# Tuning a minibinder against ribosomal protein bS20

The target is small ribosomal subunit protein bS20, from Bacteria candidate phyla: MPNKRAAMKDLRQSKKRQARNIKMQTHVKHSYKDIQTLLRMGKTGEATQALLAFQKTADKAARGKSVHRNKANRMKSRLMKRLAGA

The starting design is a 91-residue minibinder: SSEEIRELRMMFRYSEREARRAFRRIRRNGGASPEDREELEMLRLELRFVLFLLRQPFKRASPRERRIIREIIREARRLLREVEREIRRAQ

Computed backbone of the complex, before any changes:
Amino acid sequence: MPNKRAAMKDLRQSKKRQARNIKMQTHVKHSYKDIQTLLRMGKTGEATQALLAFQKTADKAARGKSVHRNKANRMKSRLMKRLAGA
Amino acid sequence: SSEEIRELRMMFRYSEREARRAFRRIRRNGGASPEDREELEMLRLELRFVLFLLRQPFKRASPRERRIIREIIREARRLLREVEREIRRAQ
């Protein structure tokens, strides 16, 4: 049977990872929505600045597996496409 | 205008760092994983996006700023070719 002390440490570390993942997912979602809002308002310059920060955030979330790589890539591609069309 | 040029240079340098990281990882692992291939495709899109924005007119750009823009375009085109080579090697 696994050591109770080691099992409790594993549980604490798992919960900490889960909380970090949720926080990162929320950050990515809010950053994405903020850029969409800027685009709707016609603030293309501000949206471009925010896109640079979003690229870093989305890539970090994908590397840490908080967000699937395919989703992060689709989000980046969608924003770039809208900015190019603007 | 100098703020716009600076932002685009920062965007290029970000993509450049990510591309170099991917190149090192692919060399270390002896080849591109499916995830590496997807990242290379995204880097290609990012570099094409930067080049698209750099081709747009920059109002009131000084001769110095125009030289900077031309240099970034040259560097981005070179990196784009490197990324495209890596994509072909992964096939």
């Amino acid at each position: 049977m696994p050591n109770k002390r080691a099992a409790m440490k594993d549980l604490r570390q798992s919960k900490k990872r889960q909380a970090r993942n949720i926080k990162m997912q929320t950050h990515v979602k809010h950053s994405y929505k903020d850029i969409q809002t800027l685009l709707r308002m016609g603030k293309t310059g501000e949206a471009t600045q925010a896109l640079l920060a979003f690229q870093k955030t989305a890539d970090k979330a994908a590397r840490g597996k908080s967000v699937h790589r395919n989703k992060a890539n689709r989000m980046k591609s969608r924003l770039m496409k809208r900015l190019a069309g603007a | 205008s100098s703020e716009e040029i600076r932002e685009l240079r920062m965007m290029f340098r970000y993509s450049e760092r990510e591309a170099r990281r991917a190149f090192r990882r692919i060399r270390r692992n002896g080849g591109a994983s499916p995830e590496d291939r997807e990242e290379l495709e995204m880097l290609r899109l990012e570099l094409r996006f930067v080049l698209f924005l750099l081709r747009q007119p920059f109002k009131r750009a000084s001769p110095r700023e125009r030289r900077i823009i031309r240099e970034i375009i040259r560097e981005a085109r070179r990196l784009l070719r490197e990324v495209e080579r890596e994509i072909r090697r992964a096939q």

The site is largely helical. Binder helix 1 lies along target Gln49, Leu52, Gln55, Lys56 and Asp59, while helix 2 covers target Leu51 and the stretch from Asn73 to Ala84. All structures and binding changes here are computed predictions, not measurements.

## Helix 2 and the loop beyond it

Binder Glu46 forms a salt bridge with target Lys76 and packs against Met80, close to the like-charged Asp59. What does E46D do to predicted affinity?

It lowers it, and the variant has no reliable docked position. Aspartate keeps the charge but is one carbon shorter, so it may struggle to reach Lys76.

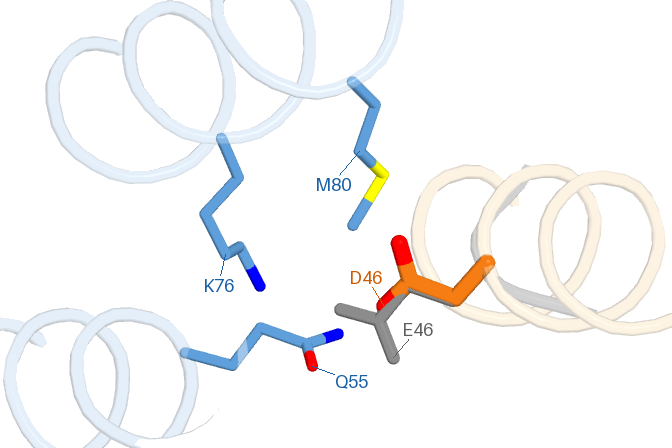
E46D, overlaid on the earlier design's pose near Gln55, Lys76 and Met80, with the old side chain gray, the new one orange and target residues blue. Each close-up shows one of several predicted models, with close polar atoms joined by dashes; the text counts only contacts that most of the models share.

Binder Gln56 sits in a loop and makes no lasting contact with the target. Is Q56R predicted to improve on the starting design?

Yes, greatly, and it is carried forward. Arginine makes no lasting contact either, so the contacts do not explain the gain.

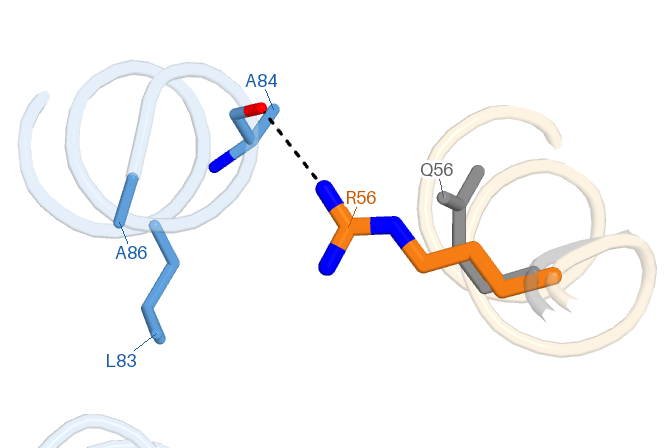
Q56R beside target Leu83, Ala84 and Ala86.

With binder Arg56 holding no steady partner on the target, is predicted binding better after R56M, or not?

It is much worse, so arginine stays. Methionine also finds no partner. Elsewhere, binder Tyr14 gains a hydrogen bond to the backbone of target Gln55, but binder Met11 and Leu45 lose their packing on target Leu52 and Met80, respectively. Both uncharged residues trail arginine here, suggesting that its charge or reach matters.

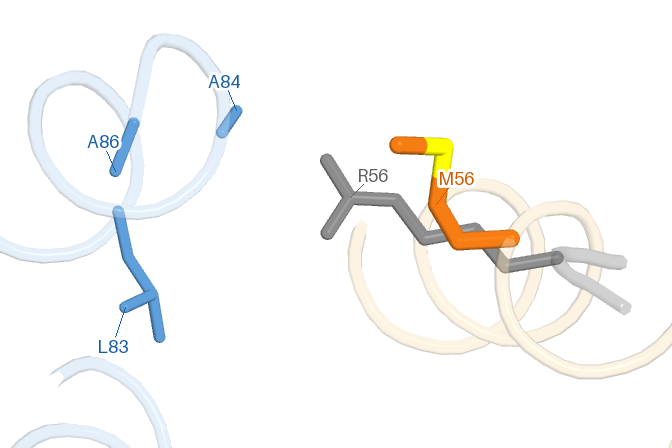
R56M beside target Leu83, Ala84 and Ala86.

In the best design so far, binder Glu46 hydrogen-bonds to target Gln55 as well as contacting Lys76 and Met80. Would E46T make the binder better?

Probably not; the prediction is far worse. Threonine keeps only the Met80 packing, and binder Glu7 loses its hydrogen bond to target Gln49. Easing the repulsion from Asp59 apparently cannot repay the lost polar contacts.

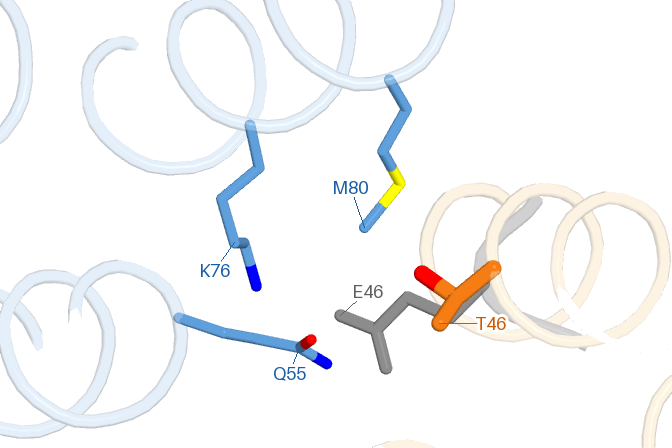
E46T with target Gln55, Lys76 and Met80.

## Helix 1 and the middle of the interface

Binder Glu3, near the start of helix 1, has no consistent target contact. Is E3Q a predicted gain or loss for binding?

Seemingly a gain, and it joins Q56R in the best design so far. Glutamine just grazes target Gln49. Its neutral amide can both donate and accept hydrogen bonds, which may suit that neighbor, though so faint a contact is thin evidence.

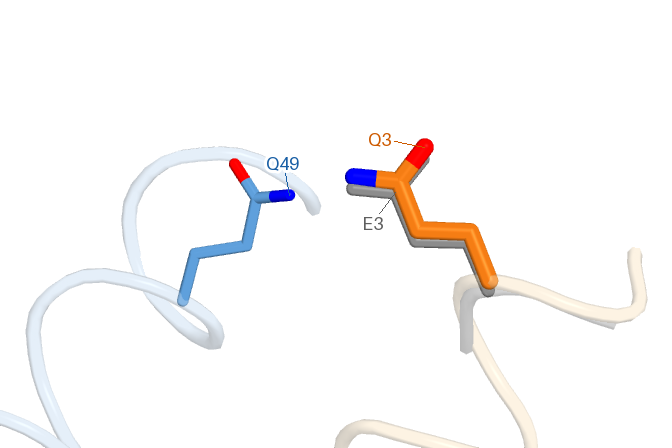
E3Q next to target Gln49.

Say we put E46M into the binder, replacing the glutamate that pairs with target Lys76 and rests on Met80. Does the model give a gain, a loss or no real change?

A large loss. Methionine packs against target Gln55 and Met80 but cannot form a salt bridge, and the bridge between binder Glu18 and target Arg63 also disappears. Length without negative charge seems insufficient.

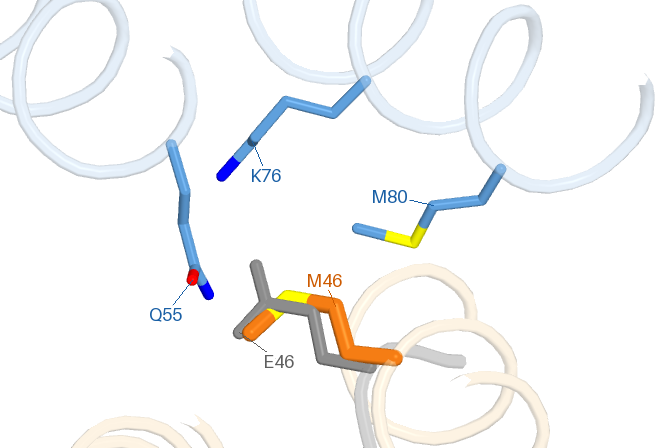
E46M with target Gln55, Lys76 and Met80.

Binder Tyr14 lies against target Gln55 and Lys56 and hydrogen-bonds to Asp59. How does Y14F affect predicted affinity?

It lowers it sharply, leaving no dependable model of the complex. Phenylalanine lacks only the hydroxyl, which points to the bond with Asp59 as an important anchor.

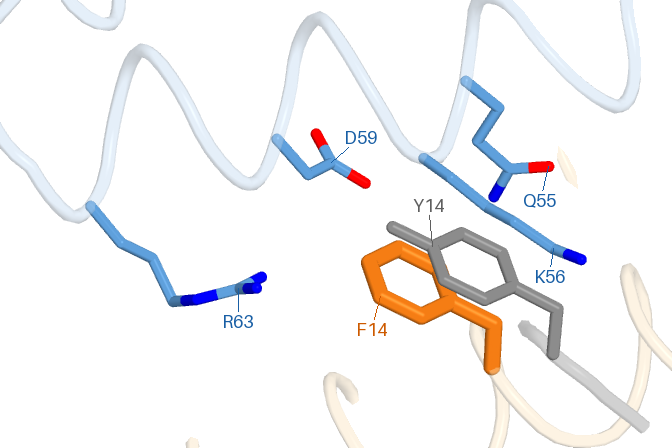
Y14F with target Gln55, Lys56, Asp59 and Arg63.

Binder Met10 packs against target Leu52. Is M10W expected to improve on the best design so far?

No, it is a long step backward. Tryptophan leaves Leu52 for target Lys56. New contacts appear, from binder Met11 and Glu46 to target Gln55 and from binder Tyr14 to target Asp59, without rescuing the design. The rigid ring probably fits the leucine less well than flexible methionine does.

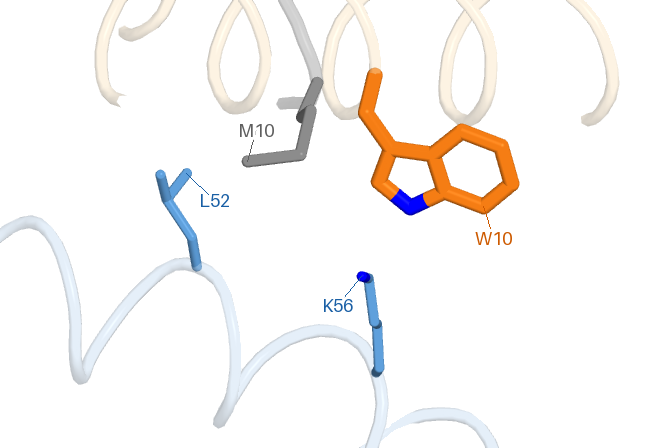
M10W with target Leu52 and Lys56.

## The edge near target Asn70

Binder Glu38, in helix 2, only brushes target Asn70 and Asn73. Is predicted binding better after E38D?

Not better, but about the same, so glutamate stays. Aspartate brushes the same pair, and with so little contact, shortening the side chain likely costs little.

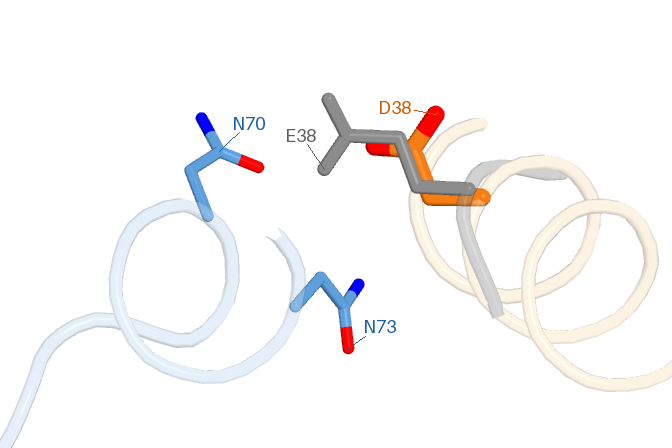
E38D near target Asn70 and Asn73.

Would E38R, reversing the charge of that lightly engaged glutamate, make the binder better?

Probably not; it looks worse in the model, even though arginine hydrogen-bonds to target Asn70. The target is rich in basic residues here, including Arg69, which may explain why either acid fares better.

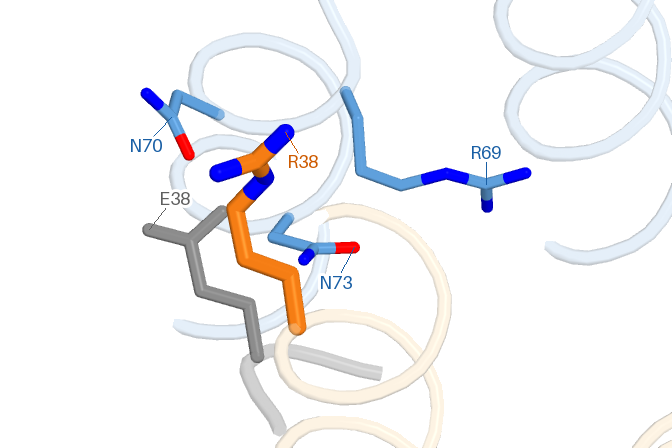
E38R near target Arg69, Asn70 and Asn73.

## Around target Asp59 and Lys76

Y14E replaces the binder tyrosine that packs on target Gln55 and Lys56 and bonds to Asp59. Is that a predicted gain or loss?

Seemingly a heavy loss, with no trustworthy placement on the target. Glutamate removes the ring and would bring negative charge toward Asp59. Like phenylalanine, it lacks the hydrogen-bond donor that this aspartate appears to need.

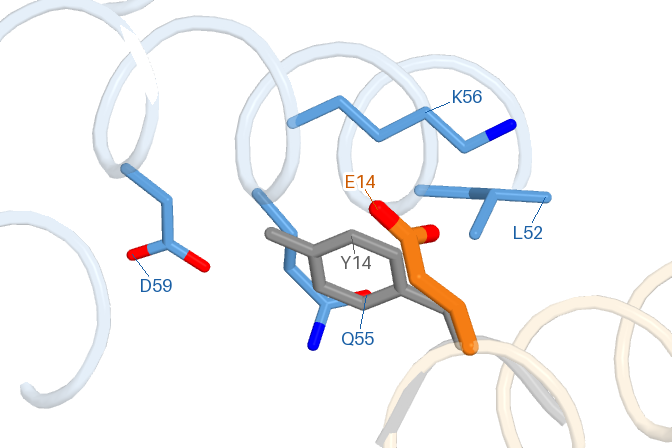
Y14E, overlaid on the earlier design's pose, with target Leu52, Gln55, Lys56 and Asp59.

Binder Glu18 forms a salt bridge with target Arg63 while sitting near Asp59. Say we introduce E18D: is the prediction a gain, a loss or no real change?

A large loss, and the binder's position becomes uncertain. The shorter acid may fall short of Arg63 while still being repelled by Asp59.

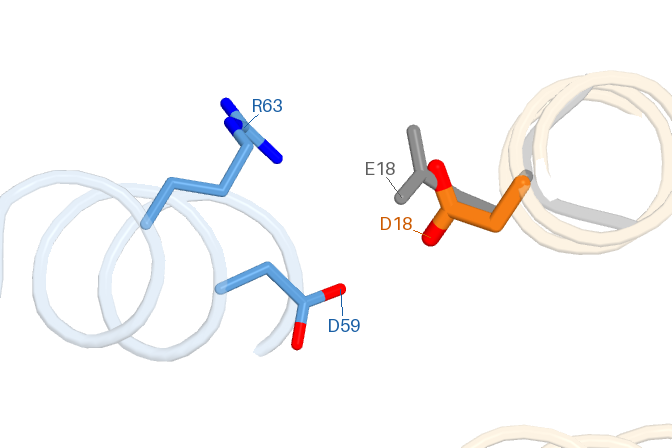
E18D, overlaid on the earlier design's pose, with target Asp59 and Arg63.

What does E18F, which swaps the same Arg63-bridging glutamate for an aromatic residue, do to predicted affinity?

It lowers it greatly, again without a convincing docked structure. Any repulsion from target Asp59 goes, but so does the salt bridge. Together, the two trials suggest that this position needs both charge and reach.

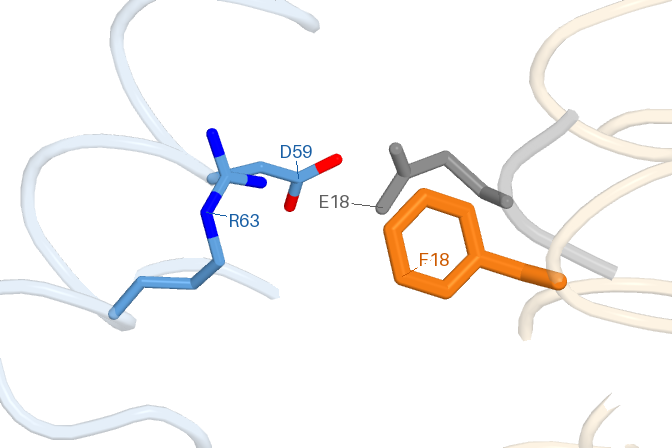
E18F with target Asp59 and Arg63.

Binder Glu46 still contacts target Lys76 and Met80. Is E46D predicted to be an improvement now that Q56R and E3Q are present?

No, it is far worse, and once more no binding arrangement is credible. The gains elsewhere apparently do not make up for a shorter reach toward Lys76.

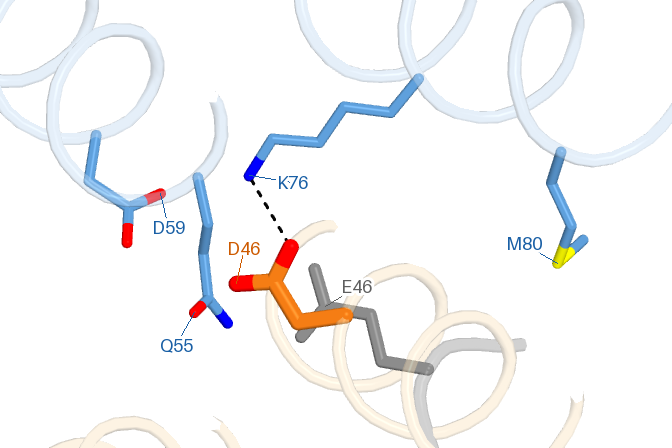
E46D with target Gln55, Asp59, Lys76 and Met80.

Binder Met42 packs against target Asn73, Lys76 and Met80. Is modelled binding better after M42E, or not?

It is much worse, and the model cannot place the binder with confidence. An acid might seem a good partner for Lys76, but this spot probably depends on nonpolar packing, and burying a charge beside Met80 would be costly.

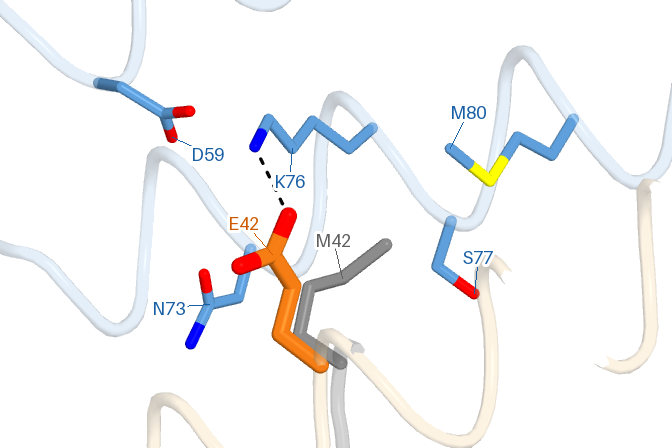
M42E with target Asp59, Asn73, Lys76, Ser77 and Met80.

## Helix 1 beside target Gln49

Binder Glu7 rests against target Gln49. Would E7T make the binder better?

Probably yes; the prediction is far better, and the mutation is kept. Threonine packs on both target Thr48 and Gln49. Binder Gln3 now packs on target Gln49, binder Met11 reaches target Leu51, and binder Arg56 hydrogen-bonds to the backbone of target Ala84. A small, uncharged side chain may let the binder settle closer, helping even the distant loop.

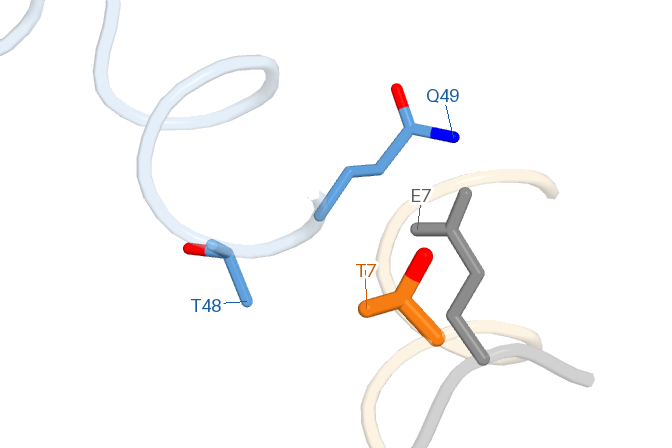
E7T with target Thr48 and Gln49.

## What the target favors

The best design overall carries E3Q, E7T and Q56R. It is predicted to bind far better than the starting design, with a confidently modelled interface.

Its sequence is: SSQEIRTLRMMFRYSEREARRAFRRIRRNGGASPEDREELEMLRLELRFVLFLLRRPFKRASPRERRIIREIIREARRLLREVEREIRRAQ

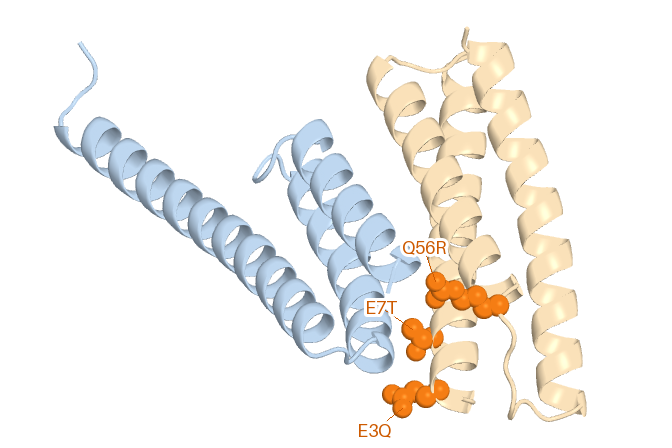
The final complex, with the target pale blue, the binder pale orange and side chains that differ from the start as orange spheres.

The predictions favor a nonpolar core flanked by precisely placed polar groups. Binder Met10 and Met11 cover target Leu52, while binder Met42, Leu45 and Phe49 gather around target Met80. Binder Phe49 also meets target Leu51, Leu83 and Ala84, and binder Phe52 rests on Ala84. Of these binder positions, only 10 and 42 are tested, and both prefer methionine to the one alternative tried.

The polar anchors appear to be binder Tyr14, whose hydroxyl bonds to target Asp59, and binder Glu18 and Glu46, long enough to reach target Arg63 and Lys76, respectively. At the margins, the predictions favor neutral glutamine and threonine at binder positions 3 and 7, facing target Gln49, and arginine at binder position 56, by the backbone of target Ala84. Binder position 38 accepts either acid.

In the binder, the predictions argue against shortening or neutralizing Glu18 or Glu46, removing the Tyr14 hydroxyl, or placing tryptophan at 10, arginine at 38, glutamate at 42 or methionine at 56.